Minibinder variants against an acetyltransferase

This site on an acetyltransferase poses a problem of mixed chemistry. Arginine-rich helices lie alongside acidic strands and loops, with leucine and tyrosine side chains among the charges, so a binder faces positive, negative and nonpolar surface at once. The binder here is a helical minibinder of 79 residues. All structures and binding effects described are computed, not measured.

Target sequence: MSTWTLRPATPADVEPIAELRAVVLRADLERLGRYDEVRVRRRLRESFSVEHTRVITVDGGAFAGCVTVRPAEDGRLLEHFYLDPARQGQGLGSAVLRSLLAEADSARVVVRLNVLQGSPARRLYERYGFTLESEDPTDVYLMRSPG

Starting binder, the first running best: SLENITEKEMKKLASAIIFQLSYAERNPEHENPELAQLFKKMRKELKEIKNKGDIEKFKKFIREKYPEFKELFQKYVPR

Modelled complex:
């Protein structure tokens, strides 16, 4: 497995991450009849938290993705977890997720997230102990108790 | 079912809806402060209901407020 690290995001990372969001979510949003190329990028910009976002890097600093973990009243929210398509299917997502969940377990907090209906990411989260909390026609809301 | 919900089940469901309300409160399309304030008010009301374990107020919230929330959330808080 390639060496990977997490580095703090900077304001310069917003546009690369907005572009990555558009690529990663396109198939799911199109399936749901909700893809809009301006809105998918704008939504990232509007919700982006530089403070709570880390960039996933590989091979000595190459951009490979991002993840946001922000505090919430009842634990932590995992959001904007995107991987470059060229880096998917190689265990990177699982490795990053395991590290994030080890942090949550150490802090003894619940982690929550939502994914689009039909998202292949749901299987990954369920493998690591996330269970269905609620859903609607667009989103599936998952939660995980600390281990 | 809602009719026979236990306090534990009610608190679990309330937590799930509070998560949705928190998300909606933070992510209104076009920075709509009136809508964000409405979601905030609903979230605070539901949190009080959850903390008190008030099953009858929970049932009333689900019948009278939750459908309005879901309609507004789907219409004005896109992904």
């Amino acid at each position: 497995m390639s060496t990977w690290t997490l580095r703090p995001a900077t304001p310069a990372d917003v546009e690369p991450i907005a572009e990555l969001r558009a690529v990663v979510l396109r198939a799911d949003l199109e399936r749901l009849g909700r893809y809009d190329e301006v809105r998918v990028r704008r939504r990232l910009r509007e919700s982006f938290s530089v403070e709570h976002t880390r960039v996933i890097t590989v091979d000595g600093g190459a951009f490979a993705g991002c993840v946001t973990v922000r505090p919430a009243e009842d634990g932590r929210l995992l959001e904007h977890f995107y991987l470059d398509p060229a880096r998917q299917g190689q265990g990177l997502g699982s490795a990053v997720l395991r590290s994030l969940l080890a942090e949550a377990d150490s802090a003894r907090v619940v982690v929550r997230l939502n994914v689009l209906q039909g998202s292949p990411a749901r299987r990954l989260y369920e493998r690591y102990g996330f269970t269905l909390e609620s859903e609607d026609p667009t989103d599936v809301y998952l939660m995980r108790s600390p281990g | 079912s809602l009719e026979n919900i236990t306090e534990k089940e009610m608190k679990k469901l309330a937590s799930a809806i509070i998560f949705q309300l928190s998300y909606a409160e933070r992510n209104p399309e076009h920075e709509n402060p009136e809508l964000a304030q409405l979601f905030k008010k609903m979230r605070k009301e539901l949190k009080e209901i959850k903390n008190k374990g008030d099953i009858e107020k929970f049932k009333k919230f689900i019948r009278e407020k939750y459908p309005e929330f879901k309609e507004l959330f789907q219409k004005y808080v896109p992904r």

Introducing Ala16Thr/Phe19Glu/Phe73Asn into the binder greatly lowers its predicted affinity. In the starting binder's first helix, Ala16 rests against target Glu133, and Phe19 lies on the target's strand residues Leu77, Arg112, Leu113 and Tyr141. Binder Phe73, in the third helix, only grazes target Asp136 and Tyr141. The mutant cannot be placed reliably, so its contacts are unknown, but putting a carboxylate where a ring meets largely nonpolar surface is a plausible cost. The start remains the running best.

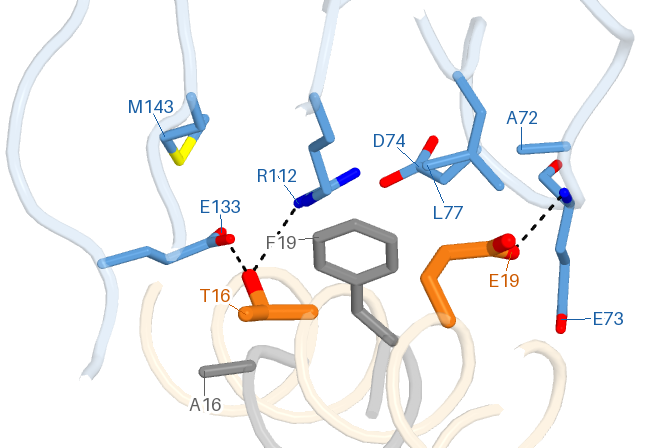
Phe19Glu and Ala16Thr, with old side chains in gray, new ones in orange, and target residues including Leu77, Arg112 and Glu133 in blue. Dashes in these pictures mark polar contacts in a single prediction; the description keeps to bonds found in a majority of the models.

For Asn27Tyr/Arg79Leu, the predicted verdict is destabilizing for binding. Binder Tyr27, in the first helix, still leans on target Arg43 but lacks the backbone hydrogen bond seen with asparagine. At the binder's C-terminus, leucine keeps contact with target Leu116 and Thr138, adds Leu29 and removes a positive charge near Arg21, but gives up the salt bridge to Asp139. The lost polar contacts may outweigh these gains, and neither mutation is kept.

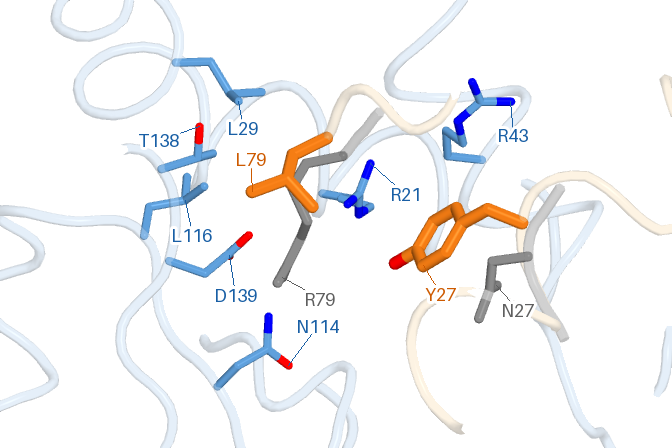
Arg79Leu and Asn27Tyr with target Arg21, Leu29, Arg43, Leu116 and Asp139.

Swapped into the running best, Phe19Tyr/Phe73Lys/Pro78Glu greatly boosts predicted binding. Binder Tyr19 preserves the ring's packing and adds a hydrogen bond to target Asn114. Binder Lys73 turns a marginal contact into salt bridges with target Asp136 and Asp139 and a hydrogen bond to Tyr141. In the binder's tail, Glu78 adds a salt bridge to target Arg34 while retaining contacts with Arg39 and Arg43, although neighboring binder Arg79 loses its bridge to target Asp139. Matching each charged patch with an opposite charge probably helps, but the contributions are not separated. All three mutations carry forward.

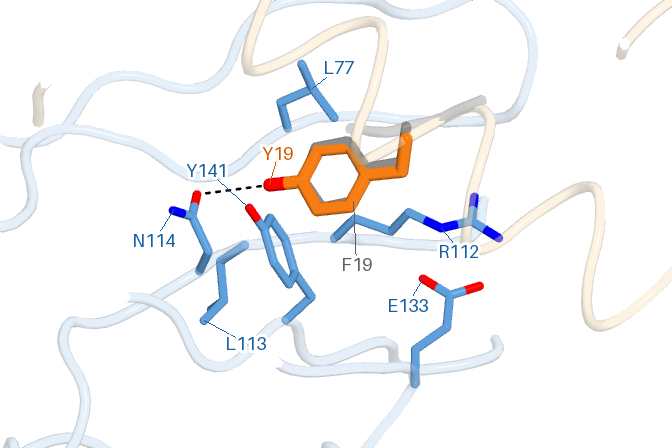
Phe19Tyr with target Leu77, Arg112, Leu113, Asn114 and Tyr141.

Carrying Glu29Gln/Val77Glu/Arg79Glu, the binder is predicted to be weaker than the running best. Its loop residue 29 loses a salt bridge to target Arg39 and a backbone hydrogen bond to Arg42. Binder Glu77 pairs with target Arg34 but also approaches the like-charged Asp139, while binder residue 79 leaves target Arg21, Asn114 and Leu116 for a backbone hydrogen bond to Arg39. Extra acid may be a mixed benefit where the tail meets both charges. The mutant is set aside.

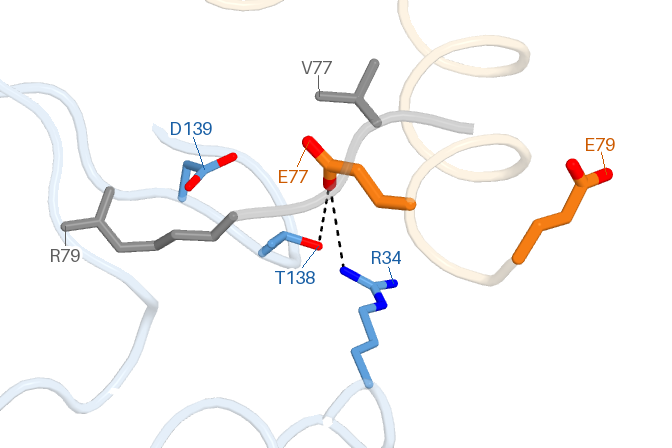
Arg79Glu and Val77Glu with target Arg34, Thr138 and Asp139, the old binder superimposed on the new pose.

Introducing Asn27Trp/Lys73Ala sharply lowers the computed affinity. Binder Trp27 spreads across target Arg43, Ser47 and His80, but binder Ala73 has neither the reach nor the charge to hold target Asp136, Asp139 and Tyr141. Binder Lys70 picks up target Asp136, while binder Glu29 loses its arginine partners. The added aromatic surface apparently cannot repay these losses, and the running best stands.

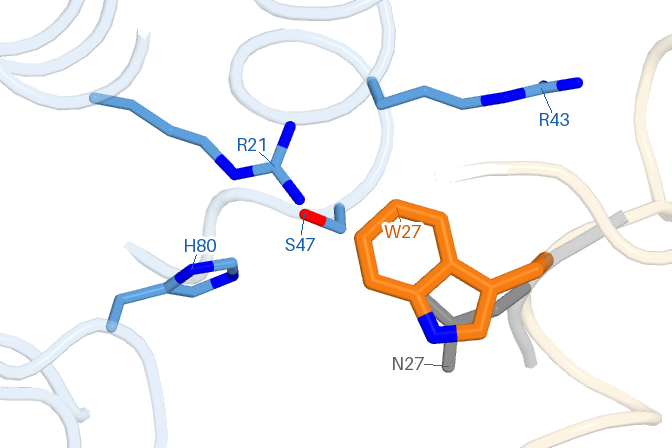
Asn27Trp with target Arg21, Arg43, Ser47 and His80.

The mutant Arg26Asp/Pro28Ala/Gln74Glu is modelled as strongly destabilizing for binding. Beforehand, Arg26 in the binder's first helix pairs with target Glu79, and binder Pro28 brushes target Arg43. Gln74 in the third helix hydrogen-bonds to target Arg34, Asp136 and Thr138. No dependable bound arrangement emerges for the mutant, which is dropped. Repulsion is a reasonable guess, since both new carboxylates would face acidic target residues.

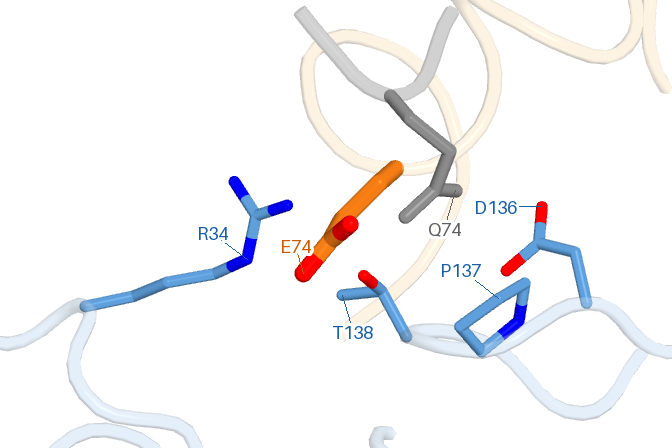
Gln74Glu with target Arg34, Asp136, Pro137 and Thr138, the mutant superimposed on the earlier design's pose.

Placed in the running best, Gln20His/Arg79Ala severely impairs predicted binding. Binder His20, in the first helix, stays against target Tyr141 but loses glutamine's hydrogen bond to Ser134. Binder Ala79 only skims the surface where arginine hydrogen-bonds to target Arg21 and Asn114 and covers Leu116. Either loss could contribute, and neither mutation is retained.

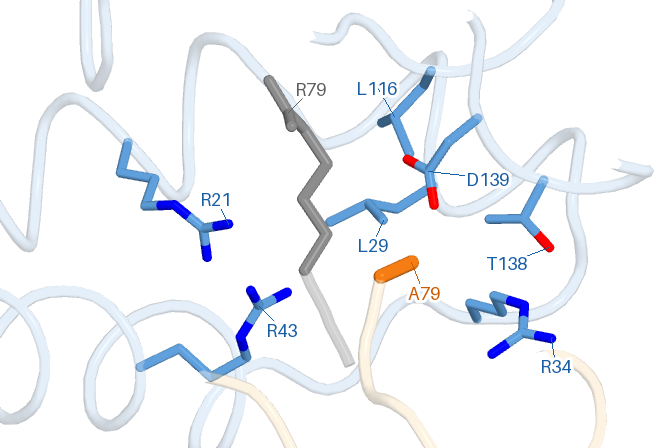
Arg79Ala with target Arg21, Leu29, Arg34, Leu116 and Thr138.

With Tyr19Phe/Gln20Arg/Glu78Val, the design is expected to bind about as well as the running best, which stays in place. All three positions keep their packing, including binder Arg20 on target Tyr141 and binder Val78 on target Arg39. Their hydrogen bonds to target Asn114, Ser134 and Arg43 disappear, as does the salt bridge to Arg34. These polar contacts may be dispensable, or offset by new hydrogen bonds from binder Lys73 and Val77 to target Thr138 and Arg34, respectively.

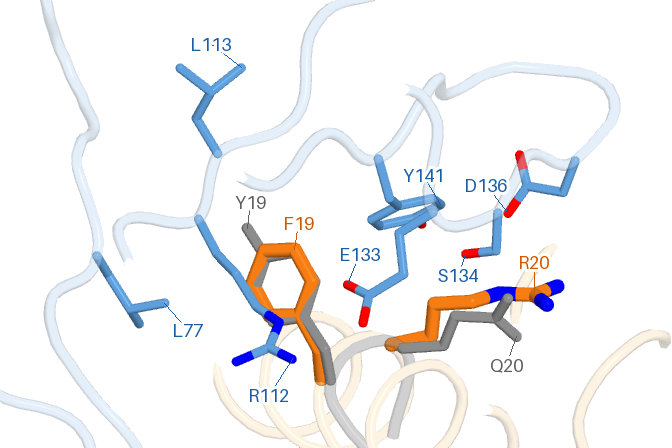
Tyr19Phe and Gln20Arg with target Leu77, Arg112, Leu113, Ser134 and Tyr141.

Introducing Arg26Asp/Arg79Met lowers the predicted affinity. Charge reversal at binder position 26 trades a salt bridge with target Glu79 for one with Arg70, and binder Met79 settles against target Leu29, Arg34 and Leu116. Both look reasonable locally, so the cost may lie elsewhere: binder Glu29, Lys73 and Glu78 lose polar links to target Arg42, Tyr141 and Arg34, respectively. The running best is unchanged.

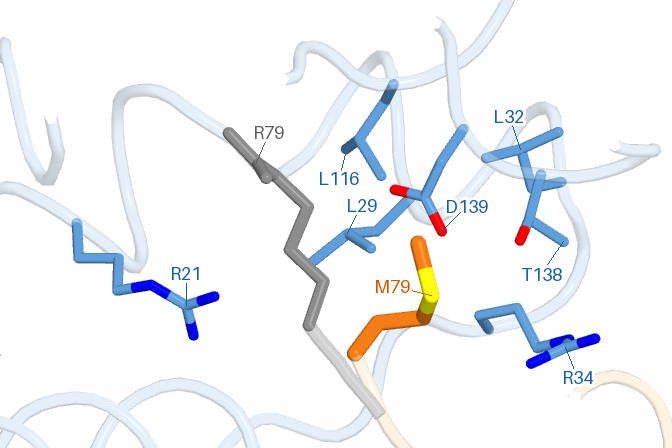
Arg79Met with target Arg21, Leu29, Arg34 and Leu116.

For Asn27Tyr/Lys73Thr, the computed verdict is strongly destabilizing for binding. Binder Tyr27 replaces a hydrogen bond to target Arg43 with packing, and the short, neutral Thr73 makes no lasting contact. Binder Lys70 again pairs with target Asp136 without rescuing the mutant, which is discarded. This suggests that binder Lys73 matters, although both this mutant and the Lys73Ala one also alter position 27.

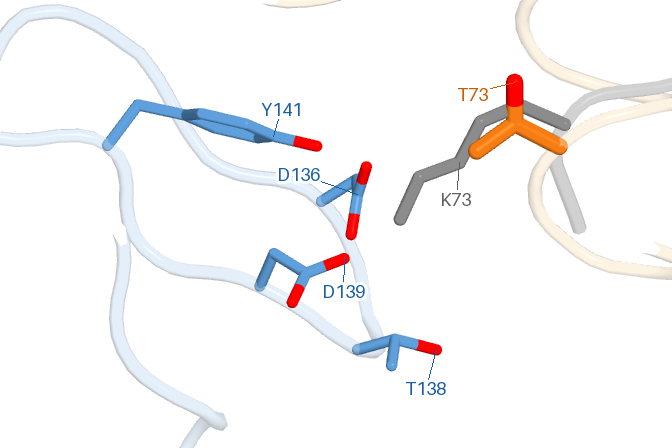
Lys73Thr with target Asp136, Thr138, Asp139 and Tyr141.

Swapped into the running best, Ser15Thr/Gln20Arg/Lys50Leu impairs modelled binding. Binder residue 15 hardly meets the target in either form, and binder Arg20 touches target Ser134 without hydrogen-bonding to it. Leu50, in the binder's second helix, cannot keep lysine's salt bridge to target Asp74. Since Gln20Arg is tolerated in an earlier combination, that bridge is a likely factor, though binder Tyr19 also loses target Leu113 and Asn114. None of these mutations is kept.

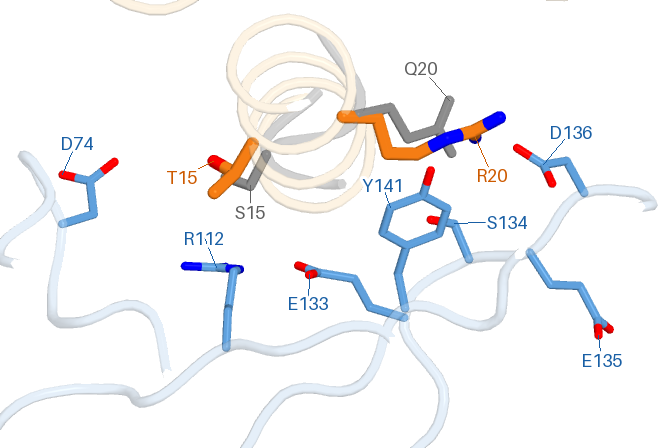
Gln20Arg and Ser15Thr with target Asp74, Arg112, Ser134 and Tyr141.

Carrying Tyr19Phe/Arg79Pro, the binder is predicted to be stronger than the running best. Binder Phe19 keeps the ring's packing without the hydrogen bond to target Asn114. Binder Pro79 lies against target Leu29, Arg34 and Leu116 and removes the positive side chain near Arg21. Leucine and methionine make similar contacts in mutants that fare worse, so proline's rigidity may help, or their accompanying mutations may mask a benefit. Binder Glu29 loses its contacts even as the design improves. Both mutations carry forward.

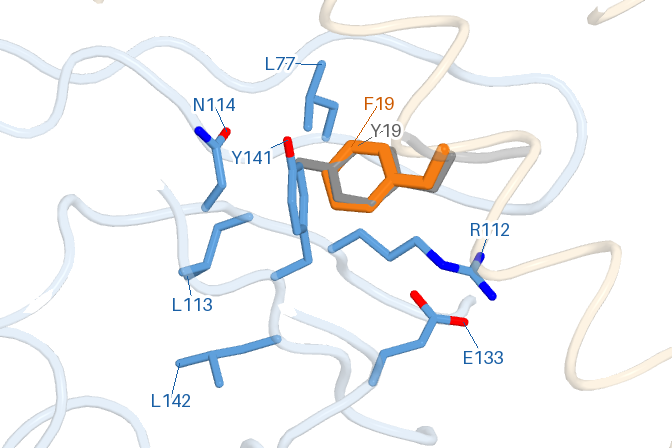
Tyr19Phe with target Leu77, Arg112, Leu113, Asn114 and Tyr141.

Introducing Arg26Leu/Gln74Val greatly reduces the expected affinity. Binder Leu26 loses the salt bridge to target Glu79 and finds no replacement. Binder Val74 still touches target Pro137, but the hydrogen bonds to Arg34 and Thr138 are gone. Nonpolar side chains seem a poor match for at least one of these polar surroundings, and the mutant is dropped.

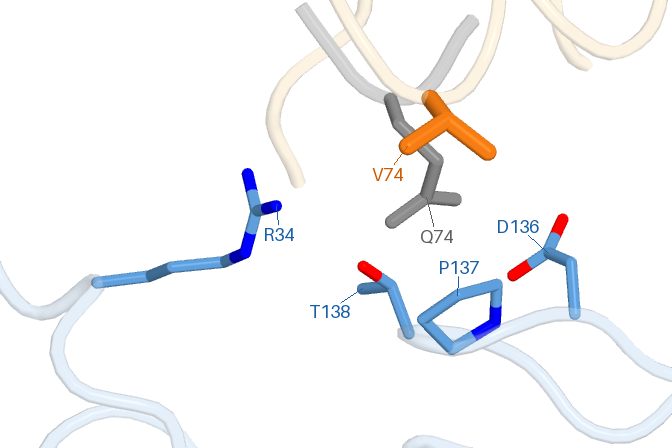
Gln74Val with target Arg34, Asp136, Pro137 and Thr138.

The change Gln74Asn/Glu78Gln is predicted to be roughly neutral for binding. The shorter Asn74 of the binder scarcely reaches target Arg34 and Pro137. Binder Gln78 exchanges salt bridges with target Arg34 and Arg39 for a hydrogen bond to Arg34, keeping its packing and backbone contact. Binder Lys73 gains a hydrogen bond to target Tyr141, which may compensate. Neither the binder's Gln74 hydrogen bonds nor its Glu78 charge appears essential, and the running best stays.

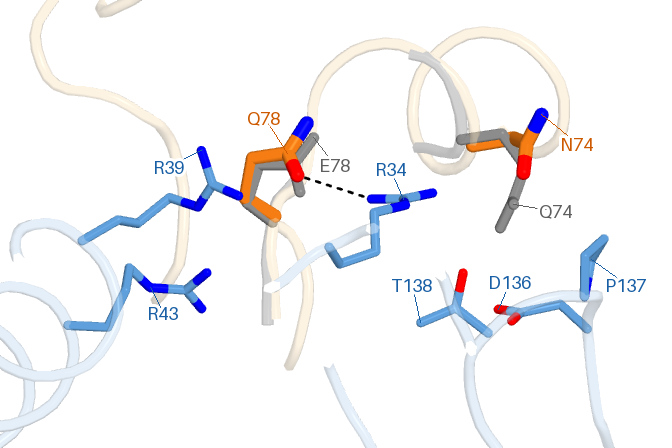
Glu78Gln and Gln74Asn with target Arg34, Arg39, Arg43, Pro137 and Thr138.

Built into the running best, Glu31Asn/Lys73His/Gln74His severely impairs predicted binding. Asn31 removes a binder loop charge close to target Glu46, which should be harmless. However, binder His73 offers hydrogen bonds to target Asp136 and Tyr141 in place of lysine's salt bridges, binder His74 disengages, and the tail's contacts shift. Histidine is shorter than lysine and mostly uncharged, so it probably serves the aspartates poorly. These mutations are not kept.

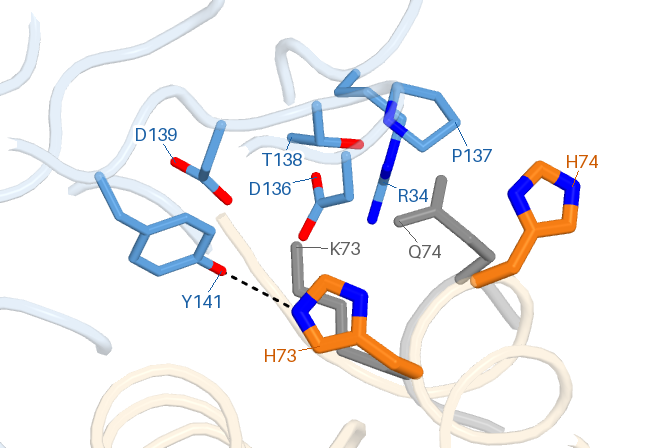
Lys73His and Gln74His with target Arg34, Asp136, Thr138, Asp139 and Tyr141.

With Ala16Tyr/Glu29Asp, the binder is expected to be much weaker than the running best. Binder residue 16 still lies against target Glu133, and binder residue 29 has no persistent contact before or after, so the contacts do not explain the result. Tyrosine may simply be too bulky where the first helix meets the target's strand. The running best stands.

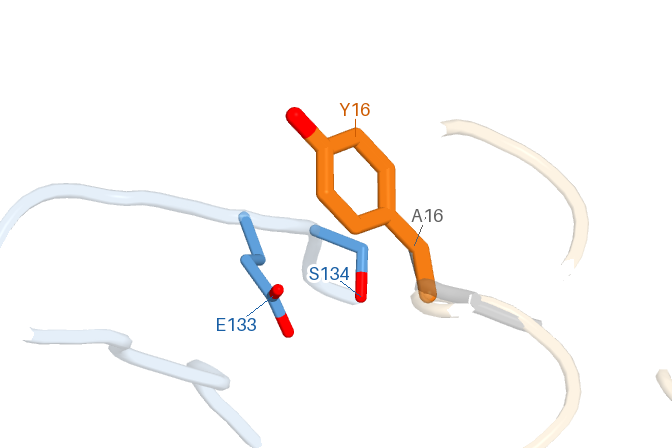
Ala16Tyr with target Glu133 and Ser134.

The best design overall is the one produced by Tyr19Phe/Arg79Pro. With position 19 restored, it differs from the start by Phe73Lys/Pro78Glu/Arg79Pro. It is predicted to bind far better than the start, and its interface is modelled with confidence.

Final sequence: SLENITEKEMKKLASAIIFQLSYAERNPEHENPELAQLFKKMRKELKEIKNKGDIEKFKKFIREKYPEFKELKQKYVEP

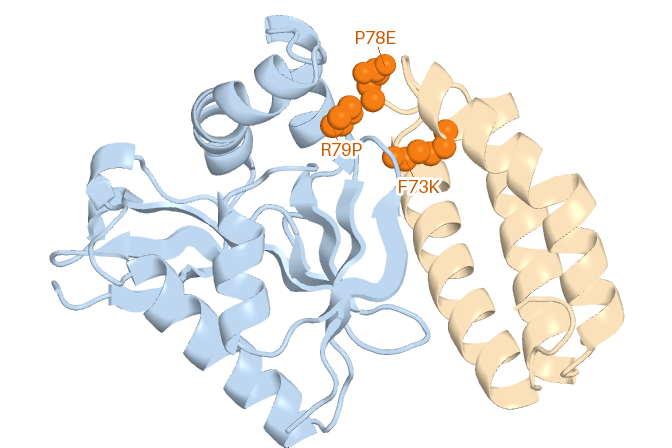
The final complex, with the target in pale blue, the binder in pale orange, and side chains that differ from the start as orange spheres.

The predictions favor an aromatic contact supported by well-placed charges, though every mutant combines mutations and so each preference is an inference. At binder position 19, phenylalanine or tyrosine covers target Leu77, Arg112, Leu113 and Tyr141, with a small alanine preferred at binder position 16 and binder Gln20 and Tyr23 adding nearby packing. Long, positive side chains suit the acidic patches: binder Lys73 for target Asp136 and Asp139, binder Arg26 for target Glu79, and binder Lys47 and Lys50 for target Glu73 and Asp74. The favored tail has Glu78 facing the target's arginines and Pro79 against its Leu29 and Leu116.

Binder position 78 also tolerates valine or glutamine in the combinations tried, and position 74 fares best with an amide. The predictions argue against an acid at binder position 19, bulk at 16, aromatic rings at 27, further acids in the tail, and above all the loss of positive charge at 26 or 73.